Designing a nanobody against a Pseudomonadota excisionase

The surface in question, on an excisionase from Pseudomonadota, is made of helices in the first half of the chain, their adjoining loops and part of the C-terminal tail. All structures here are predicted, and each binding outcome is computed from the modelled interface, not measured.

Target: MDDCDMRARVARQTNPFLTMKQAAFHLGLSLRSFQRLQAAGTGPRGRRHGRSWRFHIDDIEAWSRDSGTGGDHD

Starting nanobody: QVQLVESGGGLVQAGGSLRLSCAASRRTEEIYAMAWFRQAPGKEREFVAKIRWSNGSTTYGDSVKGRFTISRDKGKNTVYLQMDSLKPEDTAVYYCAALGLDYSSGDSEFKDYWGQGTQVTVSS

Predicted starting complex, target first:
């Protein structure tokens, strides 16, 4: 297991949330494309933190596997 | 804190090639992934390519698949973008970006870092 993978596991256990911009980054999408998925109700599950959206990294990765779009299964 | 230093941009004729480099320096965080984005005048920033740092998995934007290749050298903390078969529509400012984990402030959290951008101009 790579040190980066270990630290990603630690992040998931402590504060595993991405901002909308970071979620788009992780999925290989423009912010606009990610926002269109969210507006259509077809994107990853998010949570409201005040007026901003946060996305749990596990939800981002699960959505990527299920959808086959924006995924990193190269 | 991660600092990103881009190089390799310039002017090239259509059908030509360029190789962009982006070195990550001053590493107080672990790099989770690195990516290239681009922005042409009057357009939204567009995803170009991403590489997962740990395992080298790559993802490409549809407009560049088959022409561009992202790679990394972990020993140099450097990501590369090989751009082949360049077209005038590839003209843009290319931004290097990194997604990192920051442990220095107590809680682990993801942070994104961006380079200043490098101009790529493809003439016909």
């Amino acid at each position: 297991m790579d040190d980066c993978d270990m630290r990603a596991r630690v992040a998931r256990q402590t504060n595993p949330f991405l901002t909308m911009k970071q979620a788009a980054f992780h999925l290989g999408l423009s912010l606009r494309s990610f926002q269109r998925l969210q507006a259509a109700g077809t994107g990853p599950r998010g949570r409201r933190h005040g007026r901003s959206w946060r996305f749990h990294i596990d939800d981002i990765e699960a959505w990527s596997r299920d959808s086959g779009t924006g995924g990193d299964h190269d | 804190q991660v600092q990103l230093v881009e190089s390799g941009g310039g002017l090239v004729q259509a059908g030509g090639s360029l190789r962009l480099s982006c070195a990550a320096s001053r590493r107080t965080e672990e790099i989770y992934a690195m990516a290239w984005f681009r922005q042409a005048p009057g357009k939204e920033r567009e995803f170009v390519a991403k590489i997962r740092w740990s395992n080298g998995s790559t993802t490409y934007g549809d407009s560049v698949k088959g022409r561009f290749t992202i790679s990394r050298d972990k020993g140099k903390n450097t990501v590369y973008l090989q751009m082949d078969s360049l077209k005038p529509e590839d003209t843009a400012v290319y931004y290097c970006a990194a997604l990192g984990l920051d442990y220095s402030s107590g809680d682990s959290e993801f942070k994104d870092y961006w380079g200043q951008g490098t101009q790529v101009t493809v003439s016909s």

Numbering runs sequentially along each chain and follows no antibody scheme. Every change is to the binder.

Design 1. T58H and T59H replace neighbouring CDR2 threonines, which have no assignable contacts because the starting nanobody has no reliable placement on the target. The design scores below the start and is dropped. It remains unplaced too, so no contact explains the decline.

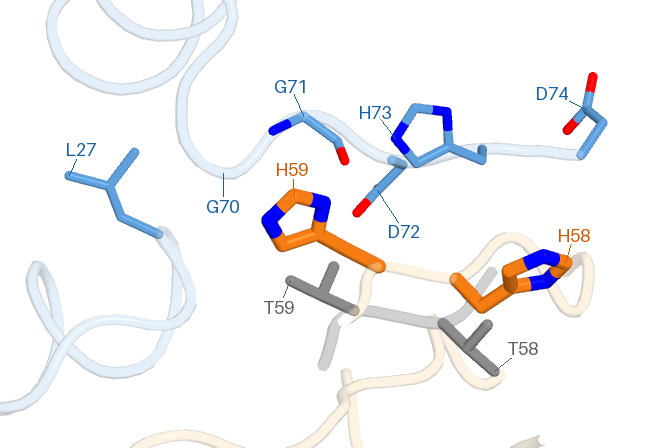
T58H and T59H near target L27 and G70 to D74, with old side chains gray, new ones orange and target residues blue. Dashes in these pictures mark polar contacts in a single prediction; a bond that most other predictions lack is treated as absent in the text.

Design 2. L101V, F110W and D112L alter CDR3 of the still unplaced starting nanobody. The design is predicted to bind better and becomes the best design so far. A defined interface appears: V101 rests on target A11, and L112 on target K21 and F25. W110 lies against target A11, R12, N15, L18 and I57, donating a hydrogen bond to the N15 backbone while its own backbone bonds to Q22. A larger ring and a leucine in place of a charge plausibly suit this partly nonpolar surface, though the three changes share the credit.

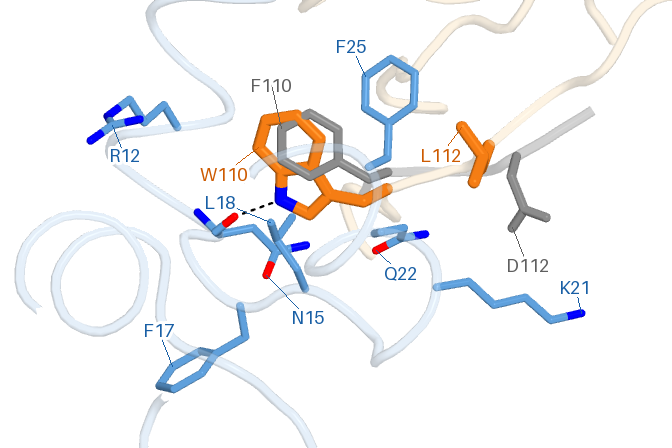
F110W and D112L beside target R12, N15, L18, K21, Q22 and F25.

Design 3. D107P and S108P put consecutive prolines into CDR3, where D107 grazes target N15 and the S108 backbone hydrogen-bonds to it. The pair is predicted to be beneficial and is carried forward. P107 has no lasting contact, P108 sits on target A11, and framework K74 gains a salt bridge with target D2. Proline restricts backbone motion, so the pair may hold the loop in a shape that fits.

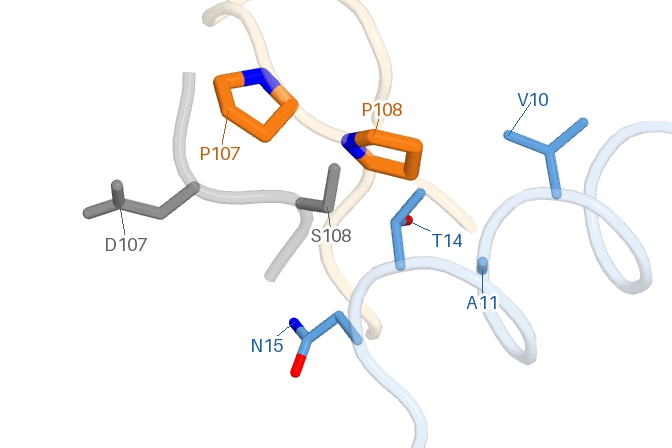
D107P and S108P near target V10, A11, T14 and N15.

Design 4. A97V enlarges a CDR3 residue touching target F25, while P108A removes the ring resting on target A11. The design scores far below design 3 and is discarded. It has no dependable pose. Losing the proline may loosen the loop, but this comparison cannot separate the two changes.

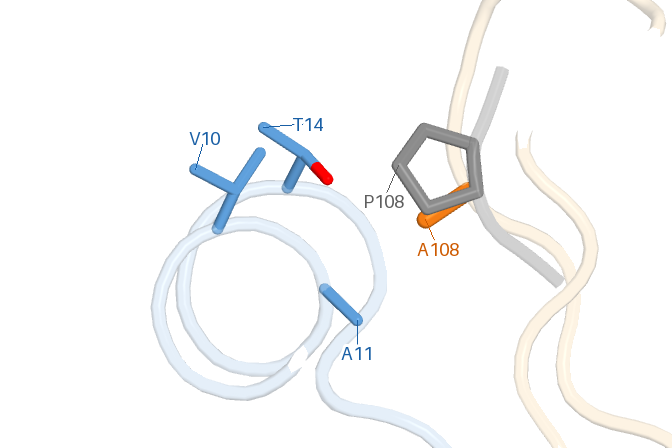
P108A beside target V10, A11 and T14.

Design 5. E30K reverses a CDR1 charge that contacts target C4 and forms a salt bridge with R7, and T59Y enlarges a CDR2 residue lying on target G71. The combination is predicted to be neutral and is not kept. K30 makes no steady contact. Y59 spreads over target G28, G70 and G71, and both it and binder K50 hydrogen-bond to the G70 backbone. Gains at the tail may offset losses at the helix, or neither may matter much.

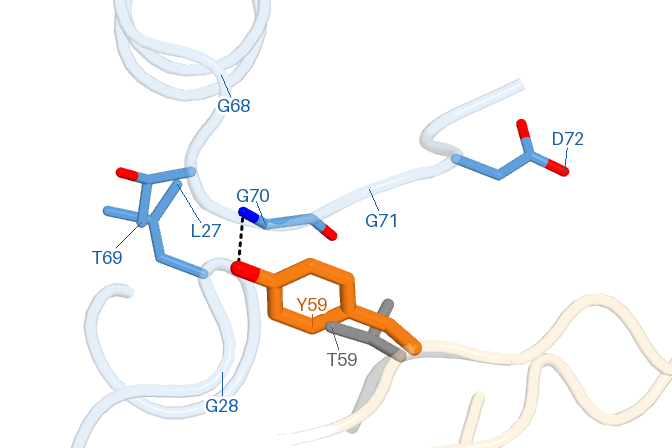
T59Y near target G28, G70, G71 and D72.

Design 6. L112I rearranges the branching of a CDR3 side chain that touches target K21, Q22 and F25. The design is predicted to bind worse, so leucine stays. Isoleucine reaches the same residues, but binder A33 loses target F25 and framework E44 loses its salt bridge with target R36. Branching next to the backbone may shift how the whole nanobody sits.

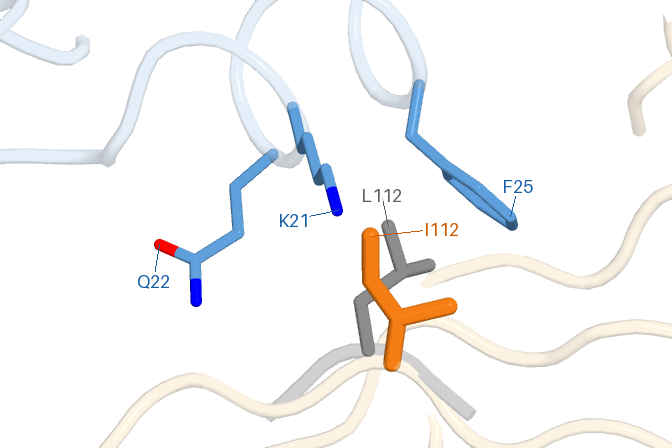
L112I against target K21, Q22 and F25.

Design 7. E30S shortens the glutamate that contacts target C4 and pairs with R7. It scores about level with design 3, which remains the best design so far. S30 still touches target R7, while binder L112 slips off target Q22. The salt bridge seems dispensable, perhaps because water competes well for exposed charges.

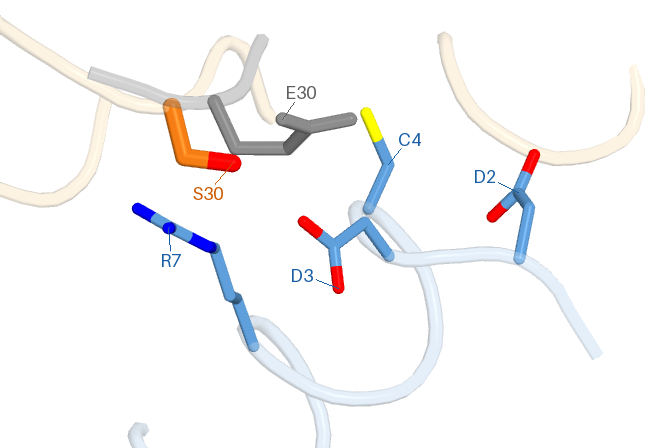
E30S near target D2, D3, C4 and R7.

Design 8. K50F replaces a CDR2 lysine that hydrogen-bonds to the target H26 backbone and pairs with D72, and L112N makes the residue on target K21, Q22 and F25 polar. The design is predicted to bind far worse and is dropped. No reliable pose remains. Phenylalanine cannot make the lysine's polar bonds and asparagine is a poor cover for an aromatic ring, so either could be responsible.

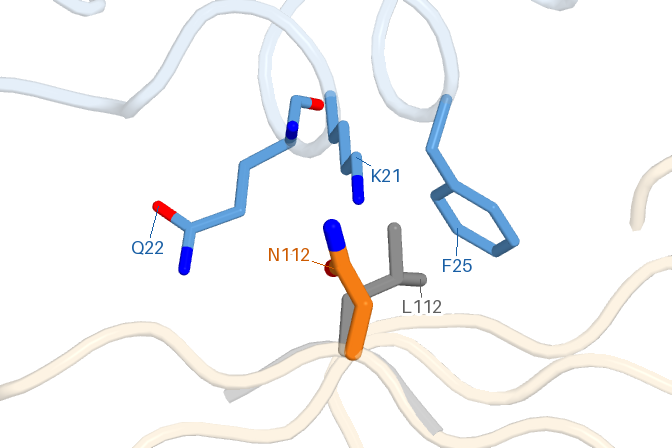
L112N, overlaid on the earlier design's pose, beside target K21, Q22 and F25.

Design 9. E30S again removes the glutamate on target C4 and R7, now together with A33S, at a CDR1 alanine touching target F25. This design scores above design 3 and replaces it. S30 contacts target R7, and S33 only brushes F25. Since E30S alone is neutral, the gain likely comes from A33S or from the pairing, but the contacts do not explain it.

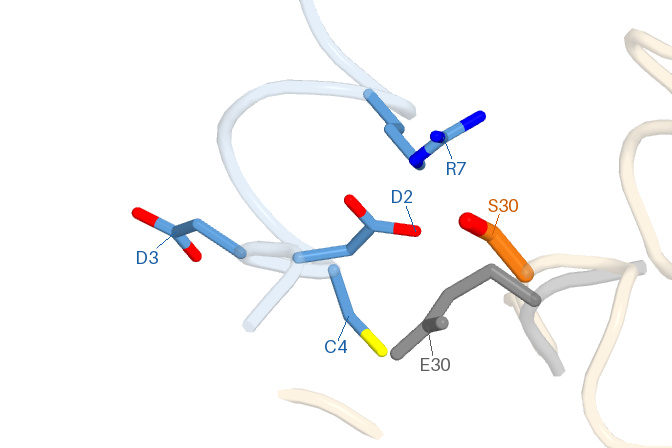
E30S beside target D2, D3, C4 and R7.

Design 10. Y32F removes the hydroxyl from a CDR1 tyrosine that touches target A8 and H26 and hydrogen-bonds to R12, while S33N enlarges the serine brushing target F25. The pair is predicted to be deleterious and is not kept. F32 retains A8 and H26 but loses the R12 bond. N33 contacts F25 and bonds to H26, and binder R52 now lies near target R12. The lost bond and the closeness of two positive charges may outweigh what asparagine adds.

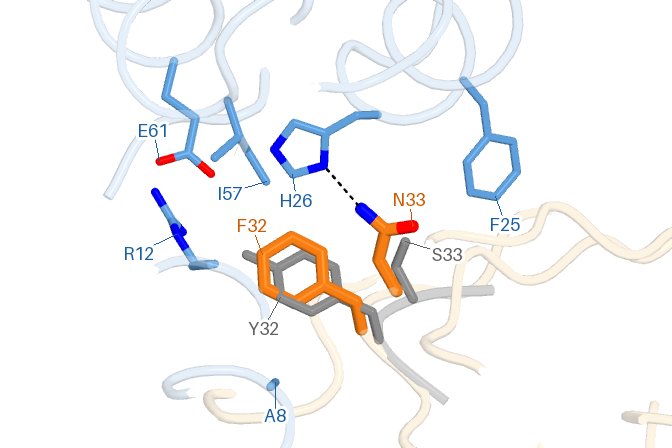
Y32F and S33N near target A8, R12, F25 and H26.

Design 11. A35V enlarges a CDR1 residue on target F25, and L99Y a CDR3 residue on Q22 and F25. W110T removes the tryptophan spanning target A11, R12, L18 and I57 and bonded to the N15 backbone. The design scores far below design 9 and is discarded. Its placement becomes uncertain. Crowding around F25, a gap where the tryptophan lay, or both could account for this.

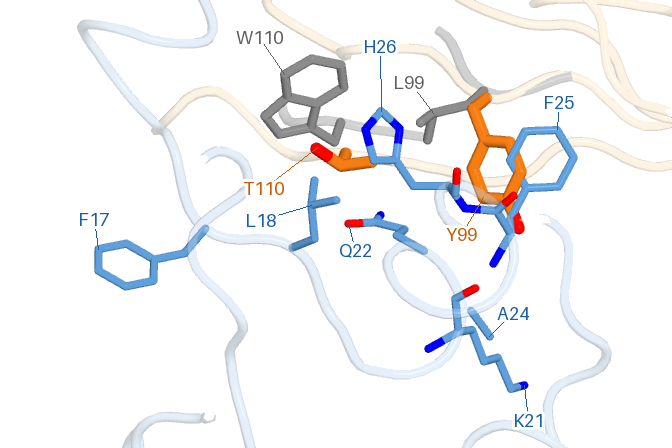
W110T and L99Y, overlaid on the earlier design's pose, near target L18, Q22 and F25.

Design 12. Y103S shortens a CDR3 tyrosine that lies on target R7 and bonds to its backbone. P108R replaces the proline that touches target A11 and T14 and bonds through its backbone to N15. Predicted binding is far worse, and design 9 stands. S103 has no steady partner, while R108 contacts target Q13 and keeps a backbone bond with N15. Binder W110 gains target T14, but S30 loses R7, and Y32 loses A8 and its R12 bond. The changes appear to loosen both CDR1 and CDR3 along this helix.

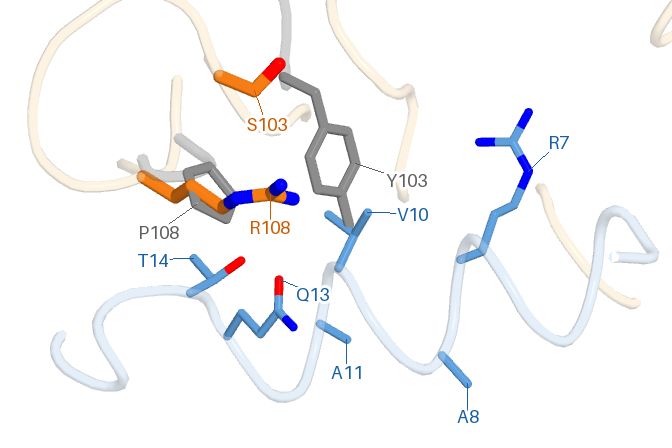
Y103S and P108R along target R7, A8, A11, Q13 and T14.

Design 13. M34F in CDR1 and E109F in CDR3 put aromatic rings where the old residues barely reach target F25 and N15, respectively. The pair is predicted to be strongly deleterious and is dropped. The model finds no settled pose, and such faint former contacts explain little. This methionine usually points into a nanobody's core, so a rigid ring there might disturb the loop.

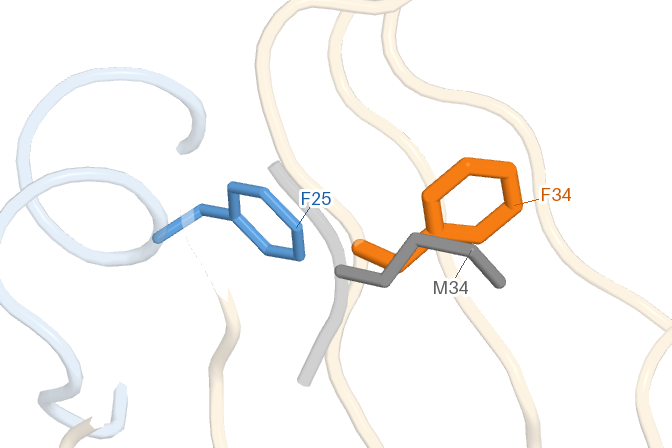
M34F near target F25.

Design 14. S33Y and A98K enlarge small CDR1 and CDR3 residues at the edge of target F25, and W110A strips away the ring on target A11, R12, L18 and I57. The design is predicted to bind far worse and is set aside. It cannot be placed reliably. As in design 11, added bulk near F25 accompanies loss of the tryptophan, so their costs cannot be told apart.

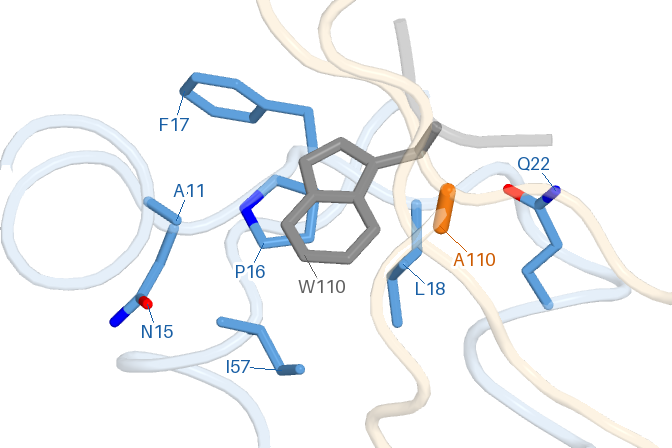
W110A near target A11, N15, L18, Q22 and I57.

Design 15. R52E reverses the charge of a CDR2 arginine that only skims target D5. The change is predicted to be beneficial, giving a new best design so far. E52 has no steady target contact, so no new bond explains the gain. Relief of repulsion is plausible, since R52 approaches target R12 in design 10.

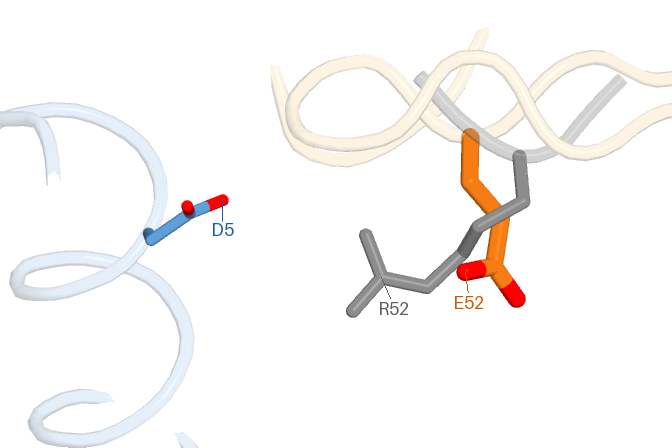
R52E near target D5.

Design 16. L99Q and L112I alter two CDR3 leucines that both touch target Q22 and F25, with L112 also reaching K21. The design scores far below design 15 and is not kept. Q99 still contacts F25 and bonds to the Q22 backbone, and I112 keeps its partners, but framework F37 loses target L29. L112I is already unfavorable alone in design 6, and a polar amide beside F25 may add to the cost.

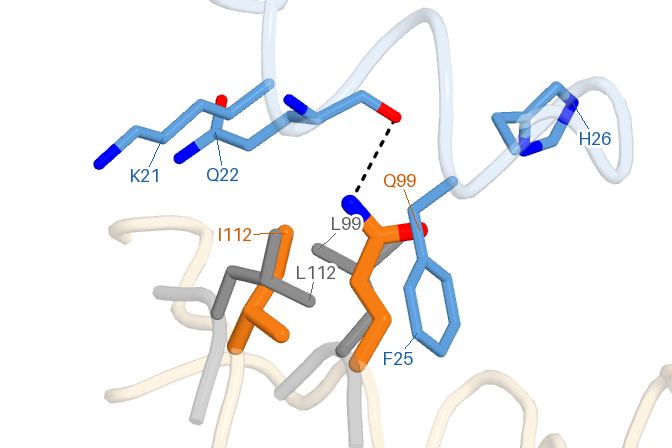
L99Q and L112I beside target K21, Q22, F25 and H26.

Design 17. Y32N shrinks the tyrosine that touches target A8 and R12 and bonds to the latter, while K50R enlarges the lysine bonded to the target H26 backbone. The pair is predicted to be strongly deleterious and is discarded. N32 merely grazes target A8 and H26. R50 keeps the backbone bond and contacts F25 and H26, but binder S54 and T59 lose target D5 and G71. Asparagine probably falls short of R12, and arginine may displace CDR2.

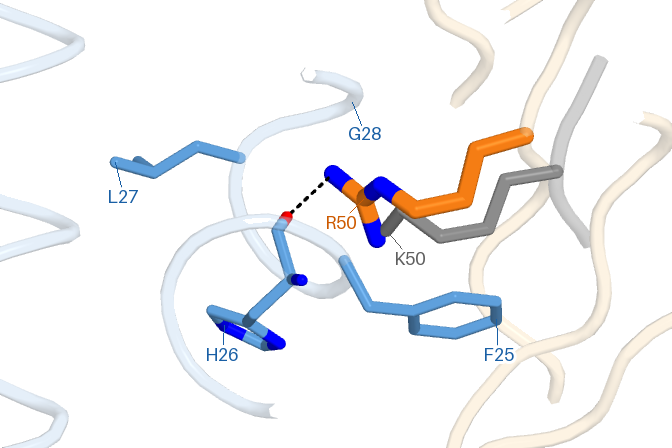
K50R beside target F25, H26, L27 and G28.

Design 18. S57T adds a methyl group to a CDR2 serine with no steady target contact. The change is predicted to be neutral, and design 15 stays. T57 also lacks a partner, which probably explains the small effect. Elsewhere, binder D62 comes near the like charge of target D72, with no evident cost.

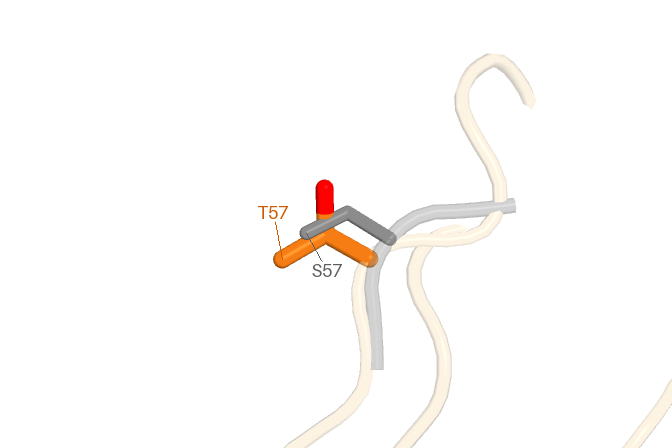
S57T, with no target residue close enough to be drawn.

Design 19. S30I replaces the CDR1 serine, now hydrogen-bonded to target R7, and A97V enlarges the CDR3 alanine on target F25. The design is predicted to bind better than design 15, and both changes are kept. I30 lies across target C4, R7 and A8, and V97 stays on F25. Binder K50 gains contact with F25 and Y103 touches target A11 and bonds to its backbone, although W110 loses target I57. Fuller nonpolar packing is the likely reason, with neither change isolated. Valine's acceptance here suggests that P108A caused the decline in design 4, though the backgrounds differ.

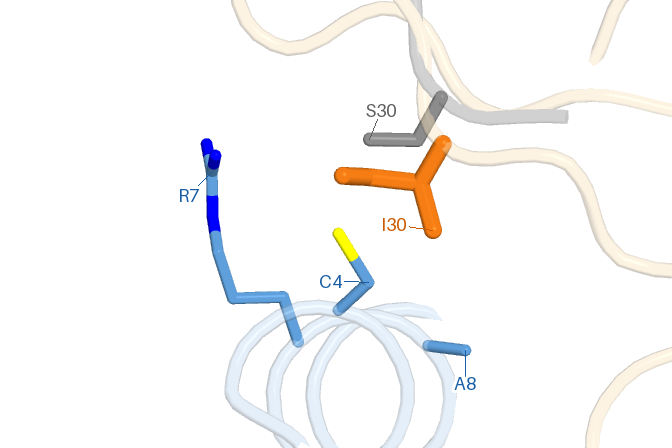
S30I against target C4, R7 and A8.

Design 19 is the best overall, with a confidently modelled interface and far better predicted binding than the start. It carries E30I, A33S, R52E, A97V, L101V, D107P, S108P, F110W and D112L.

Final nanobody: QVQLVESGGGLVQAGGSLRLSCAASRRTEIIYSMAWFRQAPGKEREFVAKIEWSNGSTTYGDSVKGRFTISRDKGKNTVYLQMDSLKPEDTAVYYCVALGVDYSSGPPEWKLYWGQGTQVTVSS

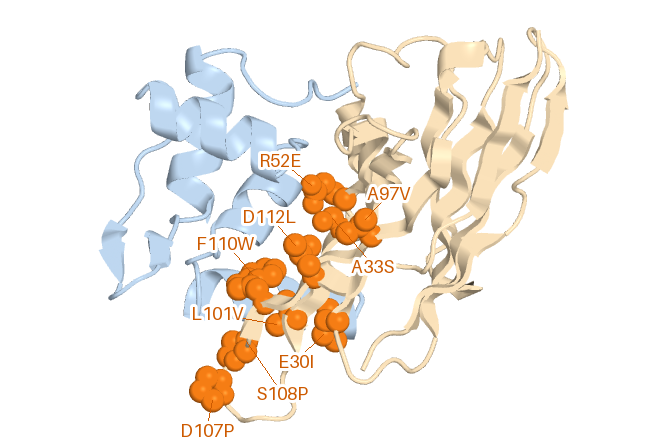
The final complex, with the target pale blue, the binder pale orange and side chains that differ from the start as orange spheres.

The predictions favor a close nonpolar fit around target F25, supplied by binder A35, F37, V97, L99 and L112, with leucine preferred to isoleucine at 112. They favor tryptophan at binder 110, lying on target R12 and L18 and bonded to the N15 backbone. Along the target helix from C4 to T14, they favor nonpolar I30, V101 and P108, the last next to P107, and tyrosines at 32 and 103 that both pack and hydrogen-bond. Binder K50 supplies a bond to the target H26 backbone, and glutamate is preferred to arginine at 52. At the rim, framework E44 pairs with target R32 and R36, K65 with D72, and K74 with D2 and D5, although none of these framework residues is varied.

The predictions disfavor designs that shrink W110, replace P108, Y32, Y103 or K50, or bring large side chains to the small positions around target F25 or polar ones to 99 and 112. Most of this evidence comes from combined changes, so it supports the overall pattern more firmly than any single position.